# Substitutions in a nanobody against an FCD domain-containing protein

The target was an FCD domain-containing protein from Pseudomonadota, possibly a single domain of the full protein.

Target sequence: MLETEAVRMIILSGVIPPDALSAVEKLRQTPADAPRSEVVVADGDFHRAIIRASGSPRLQRSYAMLESEIELLLVLQQPCYEDPQDIVADHEHLIECLRSRDFETARAAFVEHWEDLSTKLLRANFESRR

Starting nanobody (VHH) sequence: DVQLVESGGGLVQPGGSLRLSCAASGDTFSRYFYGWYRQAPGKQRELVATIFTNGRTNYADSVKGRFTISRDNAKNTVYLQMNSLRPEDTAVYYCNANSVRDTNIGQDYWGQGTLVTVSS

Folding the sequences together gives this model.
């Protein structure tokens, strides 16, 4: 939801935020045995870069107020990935959707990204209770 | 750099079908995601379909249900199957490639185009 306006601005400008590209590269270079905190930081850097592209100080402040909850979710999703490279692929797909310059495609991909996170957390919670 | 060559355009009757091909060379095929665009005389180039590296696809509303984009990694080729063609589909169709890992933001690669004419 918060990312929708940033996605619109990125599509209108035709410029992928360099910091988002750098965050995906950090994810790509992270060793499979690295601490989860390194992956979470890079994942968080990606989403912050997307929000910054909105150019809206209010949107950025709203995101910052939610950032602790977001980081917790990113930490909790790590065990849900069977292959660590799947988190890289997920974020590469978001970049591809932005490069397509079709707002609805990009908006839907970002919404699905967060919905998939929620689904993974629900499944992991049920499985861990067993 | 990737080089793209479209083929398969031609004259077809309304309601007919065509399959366009886009042969990619000069770089690793799987490093790119691909799209088909079209440009009718006097109009801006518009996105028709996209196929992403993970196999997901997207279509313009005007072609949903009629056109199918696909890729064959063994042949380094992207296809656009166009069914139920209408006169308003008449355009030059362009293949487009964009790198998933290229640091050059906005660097697209384009073919020369193939003409599709839908006329009775």
């Amino acid at each position: 939801m918060l990312e929708t306006e940033a996605v619109r601005m990125i599509i209108l400008s035709g410029v992928i935020p360099p910091d988002a590209l750098s965050a995906v590269e950090k994810l790509r270079q992270t060793p499979a045995d690295a601490p989860r905190s390194e992956v979470v930081v890079a994942d968080g850097d990606f989403h912050r870069a997307i929000i910054r592209a909105s150019g809206s100080p209010r949107l950025q402040r709203s995101y910052a107020m939610l950032e602790s909850e977001i980081e917790l979710l990113l930490v909790l999703q790590q065990p849900c990935y069977e292959d660590p490279q799947d988190i890289v692929a997920d974020h590469e797909h978001l970049i591809e959707c932005l490069r397509s310059r079709d707002f609805e495609t990009a908006r839907a991909a970002f919404v699905e990204h967060w919905e998939d996170l929620s689904t993974k957390l629900l499944r992991a919670n049920f499985e861990s209770r067993r | 750099d990737v080089q793209l060559v479209e083929s398969g355009g031609g004259l077809v009757q309304p309601g007919g079908s065509l399959r366009l091909s886009c042969a990619a060379s000069g770089d690793t095929f799987s490093r790119y995601f691909y799209g088909w665009y079209r440009q009718a005389p006097g109009k801006q180039r518009e996105l028709v379909a996209t196929i992403f590296t993970n196999g997901r696809t997207n279509y313009a509303d005007s072609v949903k249900g009629r056109f199918t984009i696909s890729r064959d990694n063994a042949k380094n080729t992207v296809y656009l199957q166009m069914n139920s063609l209408r006169p308003e589909d008449t355009a030059v169709y362009y293949c487009n490639a964009n790198s998933v890992r290229d640091t050059n933001i906005g660097q697209d690669y384009w073919g020369q185009g193939t003409l599709v004419t839908v006329s009775s």

The site was mostly helical, centered on target residues E92 to S100, with the adjoining loop and target R28, T105 and E112 around them. Numbering here is sequential along each chain and follows no antibody scheme. Nothing was measured experimentally; all structures and binding effects were computational predictions.

In the starting model, binder F33 in CDR1 rested against target E96 and R99. CDR2 reached from target H93 across to E112, while CDR3 touched target residues including R28, E92 and R99. This design was the first reference, meaning the best design so far, from which each candidate was made and against which it was judged.

## Candidate 1: F52S and S99G

The F52S and S99G substitutions were predicted to compromise affinity for the target severely. In the reference, binder F52 lay against target H93, E96, C97, S100 and T105, whereas binder S99 only grazed target R99. The candidate could not be placed reliably on the target. Serine cannot cover the surface of a phenyl ring, which made position 52 the likelier cause, although glycine may also have loosened CDR3. Neither substitution was kept.

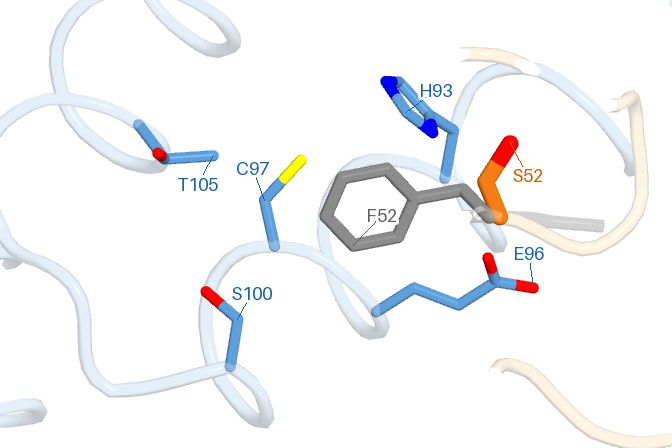
F52S is overlaid on the reference pose near target H93, E96, C97, S100 and T105, with the old side chain gray, the new one orange and target residues blue. Dashes in these pictures mark polar contacts in a single prediction; only those that persist from model to model count as bonds in the text.

## Candidate 2: T53I, N58I and D108Y

Modeling suggested that, upon T53I, N58I and D108Y, the binder lost affinity for the target. Binder T53 had hydrogen-bonded to target E96, and binder N58 to target D102 and T105, while binder D108 had formed a salt bridge with target R101. Isoleucine side chains cannot hydrogen-bond and tyrosine lacks the charge, so lost polar pairing was a plausible cause. No dependable pose emerged to check this, and the reference stood.

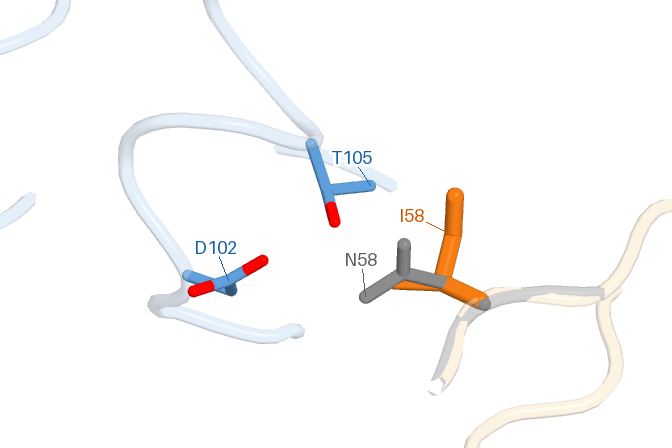
N58I is superimposed on the reference pose beside target D102 and T105.

## Candidate 3: T53R

With T53R in place, the target was predicted to be engaged better than by the reference. Like the threonine, binder R53 pressed against target E96 and made a backbone hydrogen bond to it. The side-chain hydrogen bond gave way to salt bridges with target E92 and E96. These glutamates sat one helical turn apart, an arrangement that apparently suited a long, positively charged side chain. T53R was carried forward.

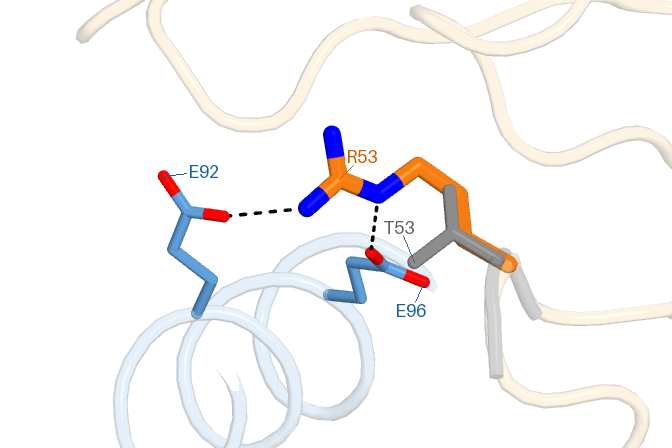
T53R is shown with target E92 and E96.

## Candidate 4: F52L, N104T and G106A

The F52L, N104T and G106A substitutions sharply reduced computed affinity. In the reference, binder N104 made a backbone hydrogen bond to target R99, and binder G106 brushed target R101. The candidate had no trustworthy pose. Leucine is hydrophobic but smaller than phenylalanine and not flat, so it may have fitted the patch under binder F52 poorly, though the CDR3 changes could have contributed. The reference was unchanged.

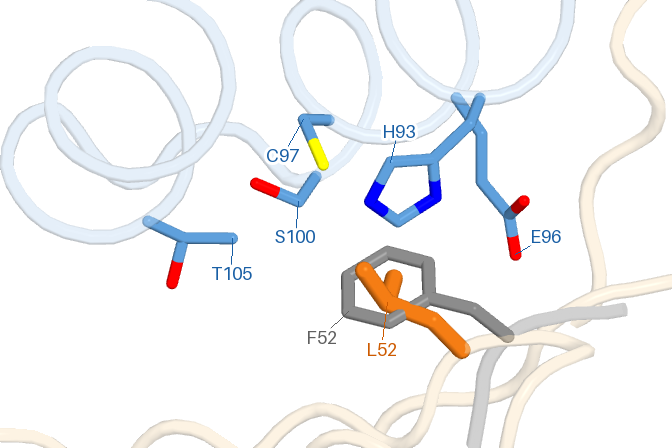
F52L is shown with target H93, E96, C97, S100 and T105.

## Candidate 5: N58S, R101Y and D102Y

Modeling suggested that, upon N58S, R101Y and D102Y, the binder gained affinity. Binder R101 had sat near the likewise positive target R28, and Y101 now lay against that arginine. Trading repulsion for aromatic packing was a reasonable explanation, but the substitution was not tested alone.

Binder Y102 preserved the backbone hydrogen bond to target R99. Binder S58 touched target T105 without the asparagine's hydrogen bonds to target D102 and T105, and binder I105 lost its contact with target I16. All three substitutions entered the reference.

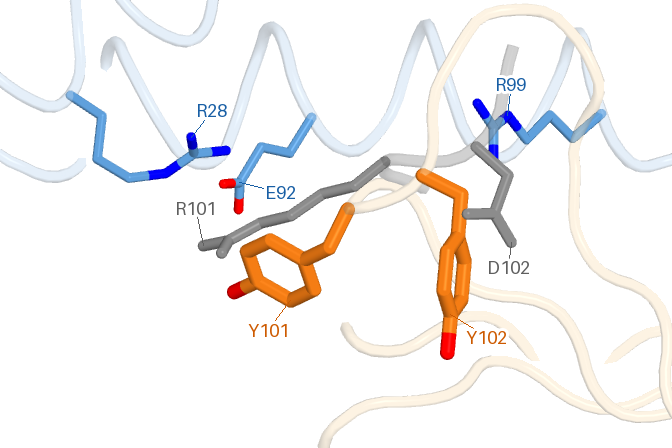
R101Y and D102Y are shown with target R28, E92 and R99.

## Candidate 6: R53H and V100I

With R53H and V100I in place, predicted engagement was worse than for the reference. Binder H53 hydrogen-bonded to target E96 but lacked the salt bridges to target E92 and E96. Binder I100 still met target E92 and I95 but no longer E96, and binder N98 gained a hydrogen bond to target R99. The lost charge probably mattered, although this pair could not separate it from the altered packing. Both substitutions were dropped.

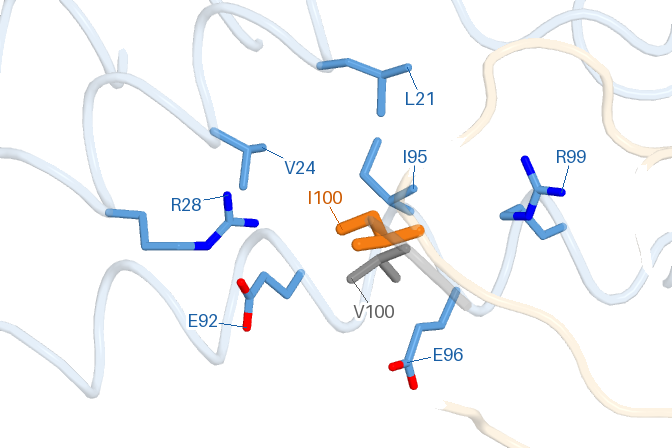
V100I is shown among target L21, V24, R28, E92, I95, E96 and R99.

## Candidate 7: T103D

The T103D substitution was predicted to leave affinity about the same. Binder T103 had made a backbone hydrogen bond to target R99, whereas D103 had no persistent contact with the target. That bond therefore seemed dispensable in this setting. The reference retained T103.

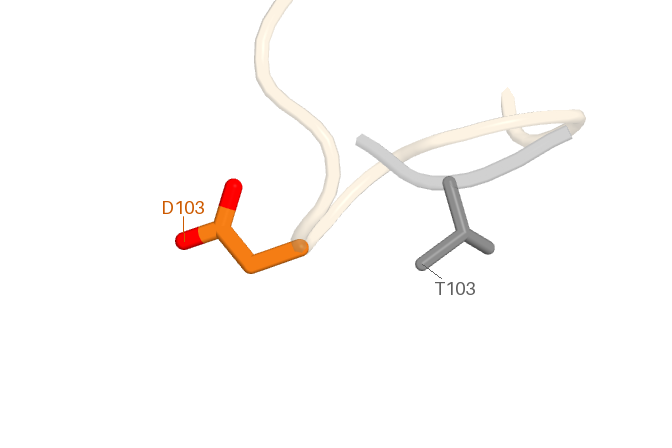
T103D is shown with the old binder overlaid on the new pose and no target residue close enough to draw.

## Candidate 8: F52L and S99N

Modeling suggested that, upon F52L and S99N, the binder lost much of its affinity. No reliable placement was found. The reference had both the ring of binder F52 against the target helix and a backbone hydrogen bond from binder S99 to target R99. Either could have been disturbed, but another large loss with a different partner substitution pointed toward position 52. The candidate was set aside.

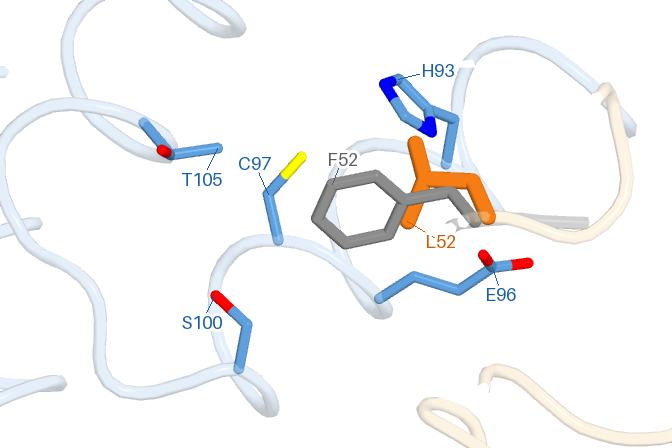
F52L is overlaid on the reference pose beside target H93, E96, C97, S100 and T105.

## Candidate 9: Y102W and G106K

With Y102W and G106K in place, the target was predicted to be engaged far worse than by the reference. Binder Y102 had made a backbone hydrogen bond to target R99, while binder G106 had no lasting contact. The candidate's pose was too uncertain for contacts to explain the loss. The larger indole might have been hard to accommodate, or the loop might have needed glycine's flexibility. Neither substitution was retained.

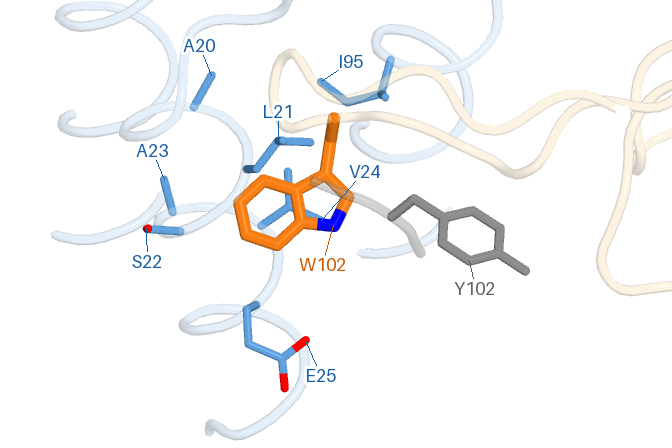
Y102W is superimposed on the reference pose near target A20, L21, S22, A23, V24, E25 and I95.

## Candidate 10: V100N, Y101N and N104Q

The V100N, Y101N and N104Q substitutions greatly compromised predicted affinity. Binder V100 had nestled against target E92, I95 and E96, and binder Y101 against target R28. Binder N104 had only skimmed the target around I16 and R99. The pose shifted, and none of the new residues held a stable contact. Small polar amides were probably poor replacements for the valine and tyrosine packing surfaces. The reference stood.

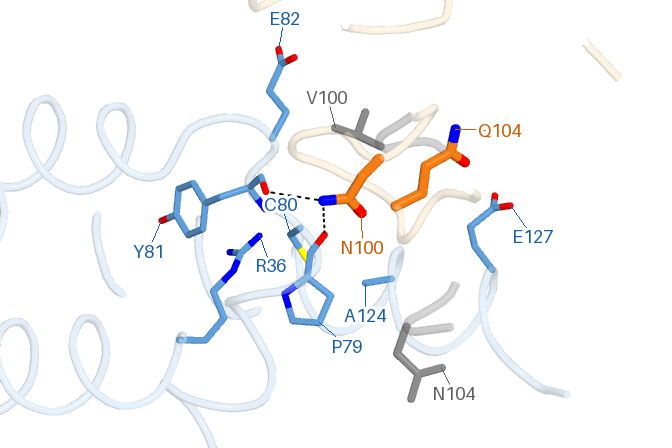
V100N and N104Q are shown with the old binder overlaid on the new pose, alongside target R36, P79, C80, Y81, E82, A124 and E127.

## Candidate 11: N104E

Modeling suggested that, upon N104E, the binder retained about the same affinity. In place of the asparagine's glancing contacts, binder E104 formed a backbone-to-backbone hydrogen bond with target I16 and leaned on target P18. Binder Y101 also gained packing against target E92. These additions brought no clear predicted benefit, and N104E was not adopted.

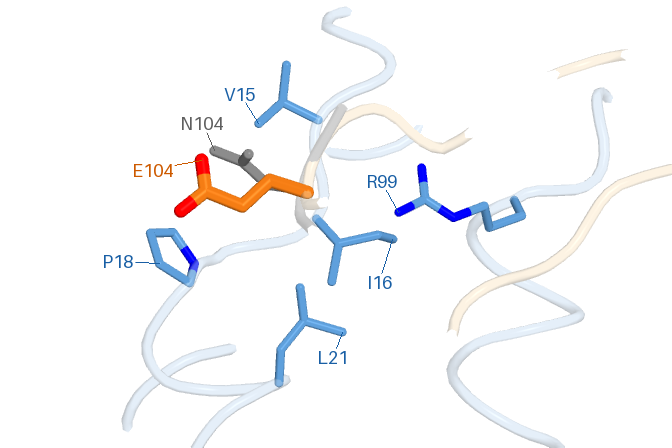
N104E is shown with target V15, I16, P18, L21 and R99.

## Candidate 12: N104E and I105K

With N104E and I105K in place, the target was predicted to be engaged about as well as by the reference. Binder E104 made no persistent contact this time, and binder position 105 had none before or after. Binder Y101 gained a hydrogen bond to target E92. This stretch of CDR3 seemed to tolerate charge, perhaps because it lay largely off the target. The reference was kept.

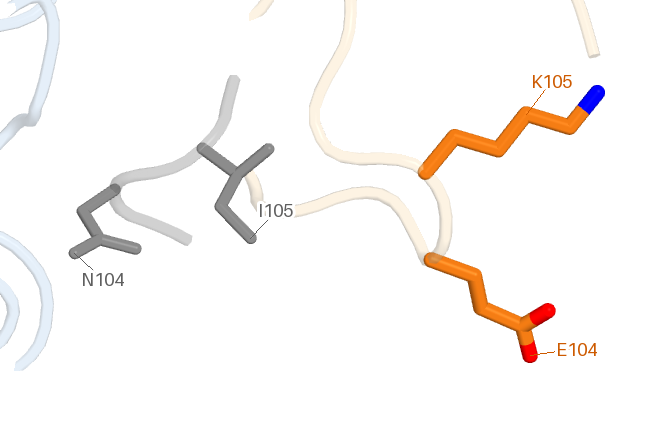
N104E and I105K are shown with the old binder overlaid on the new pose and no target residue near enough to draw.

## Candidate 13: T103D and I105K

The T103D and I105K substitutions boosted predicted affinity. Neither new residue contacted the target consistently, and the backbone hydrogen bond from binder position 103 to target R99 was lost. Binder Y101 gained a hydrogen bond to target E92, but it had also done so in candidate 12 without benefit, so the contacts did not explain the gain.

T103D alone had been neutral, as had I105K alongside N104E. A joint effect on loop shape was possible but unproven. The pair was carried forward.

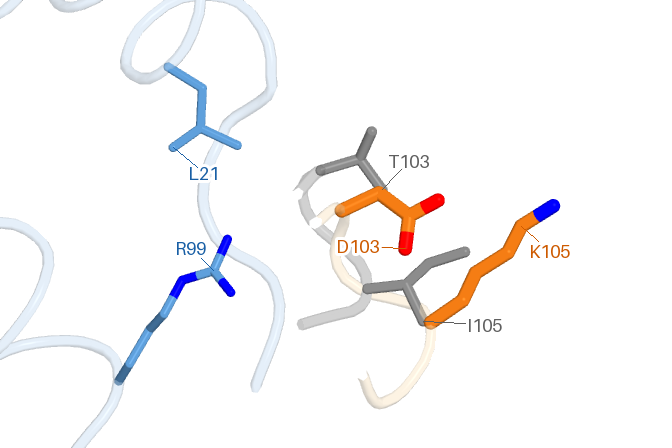
T103D and I105K are shown with target L21 and R99.

## Candidate 14: F52L and N104K

Modeling suggested that, upon F52L and N104K, the binder suffered a large loss of affinity. No convincing pose was obtained. Binder N104 had no regular target contact in the reference, whereas binder F52 still covered its helical patch. Loss of the ring was again the simpler reading, although an effect of the added lysine could not be excluded. Both substitutions were discarded.

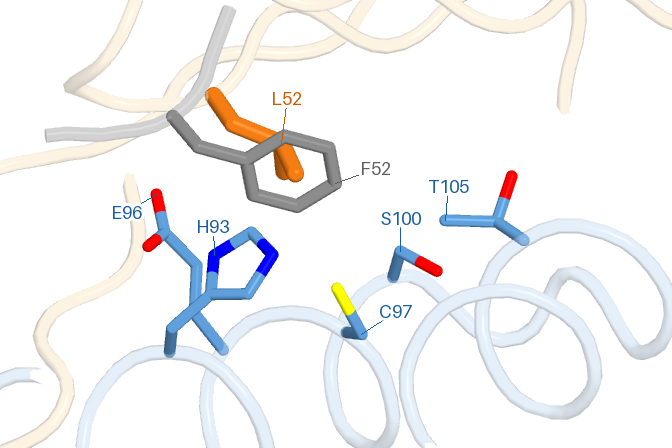
F52L is shown against target H93, E96, C97, S100 and T105.

## Candidate 15: S99P and Y102W

With S99P and Y102W in place, modeled engagement was worse than for the reference. The backbone hydrogen bond from binder S99 to target R99 dwindled to a light touch with proline. Neighboring binder V100 lost its own backbone bond to target R99 and its packing against target I95. Binder W102 grazed target L21 and R28, where the tyrosine had grazed L21 and R99. Proline's rigid backbone may have distorted this segment, though tryptophan could have shared responsibility. The reference stood.

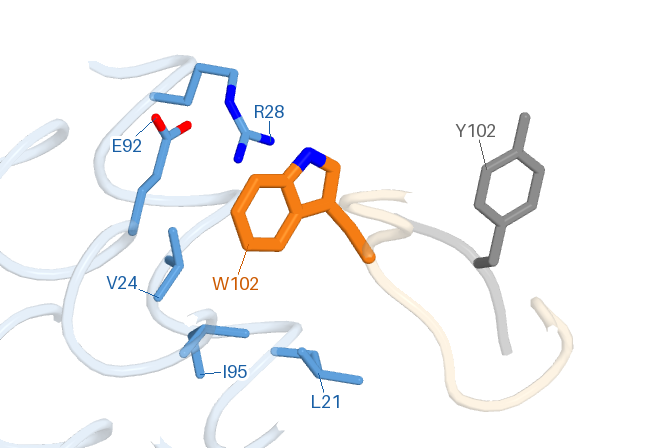
Y102W is shown with the old binder overlaid on the new pose, near target L21, V24, R28, E92 and I95.

## Candidate 16: R53H

The R53H substitution was predicted to compromise affinity. Binder H53 packed and hydrogen-bonded with target E96, much as the original threonine had, but the salt bridges to target E92 and E96 disappeared. Elsewhere, binder Y101 gained contact with target V24 and binder F33 lost contact with target S100. Because histidine is shorter and mostly neutral, this single substitution supported the inference that arginine's charge and reach mattered. R53 was retained.

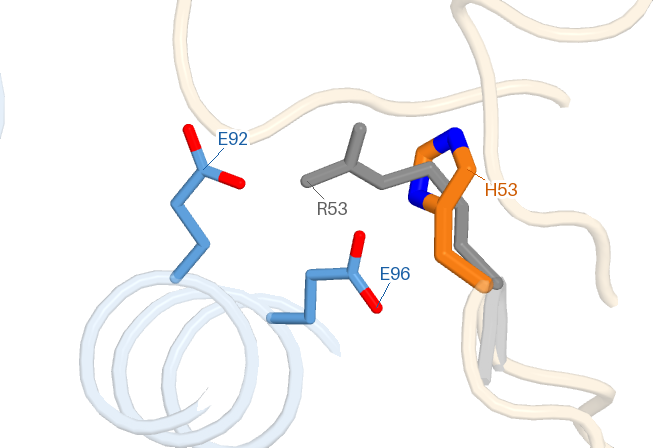
R53H is shown with target E92 and E96.

## The resulting design

The best design overall was candidate 13, which carried T53R, N58S, R101Y, D102Y, T103D and I105K. It was predicted to bind far better than the starting nanobody, and its interface was modeled with confidence.

Final sequence: DVQLVESGGGLVQPGGSLRLSCAASGDTFSRYFYGWYRQAPGKQRELVATIFRNGRTSYADSVKGRFTISRDNAKNTVYLQMNSLRPEDTAVYYCNANSVYYDNKGQDYWGQGTLVTVSS

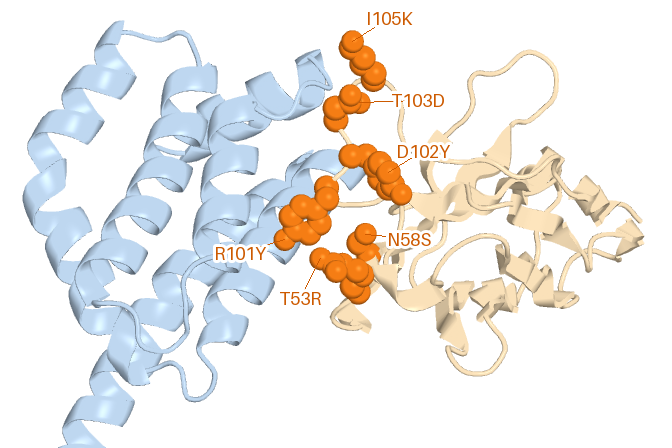
The whole final complex is shown with the target pale blue, the binder pale orange and side chains that differ from the start as orange spheres.

## What the predictions favored

In CDR2, the predictions favored phenylalanine at binder position 52, spread over target H93, E96, C97, S100 and T105, and arginine at position 53, pairing with target E92 and E96. Arginine had the most direct support, since single substitutions placed it above both threonine and histidine. Binder N54 bonded to target H93, binder R56 paired with target E112, and F33 of CDR1 lay against the helix, but these positions were never varied.

In CDR3, the favored arrangement had a compact hydrophobic valine at binder position 100 against target E92, I95 and E96. Tyrosine at binder position 101 both packed and hydrogen-bonded with target R28 and E92, and binder S99 and V100 made backbone hydrogen bonds to target R99. Binder S58, Y101 and Y102 were favored as a group, and D103 and K105 as a pair.

The predictions argued against removing the ring at binder position 52, which always accompanied a large loss, and against giving up the positive charge at 53. More tentatively, because the evidence came from combined substitutions, they disfavored proline at binder position 99, asparagine at 100 and 101, tryptophan at 102, and a positive side chain facing target R28.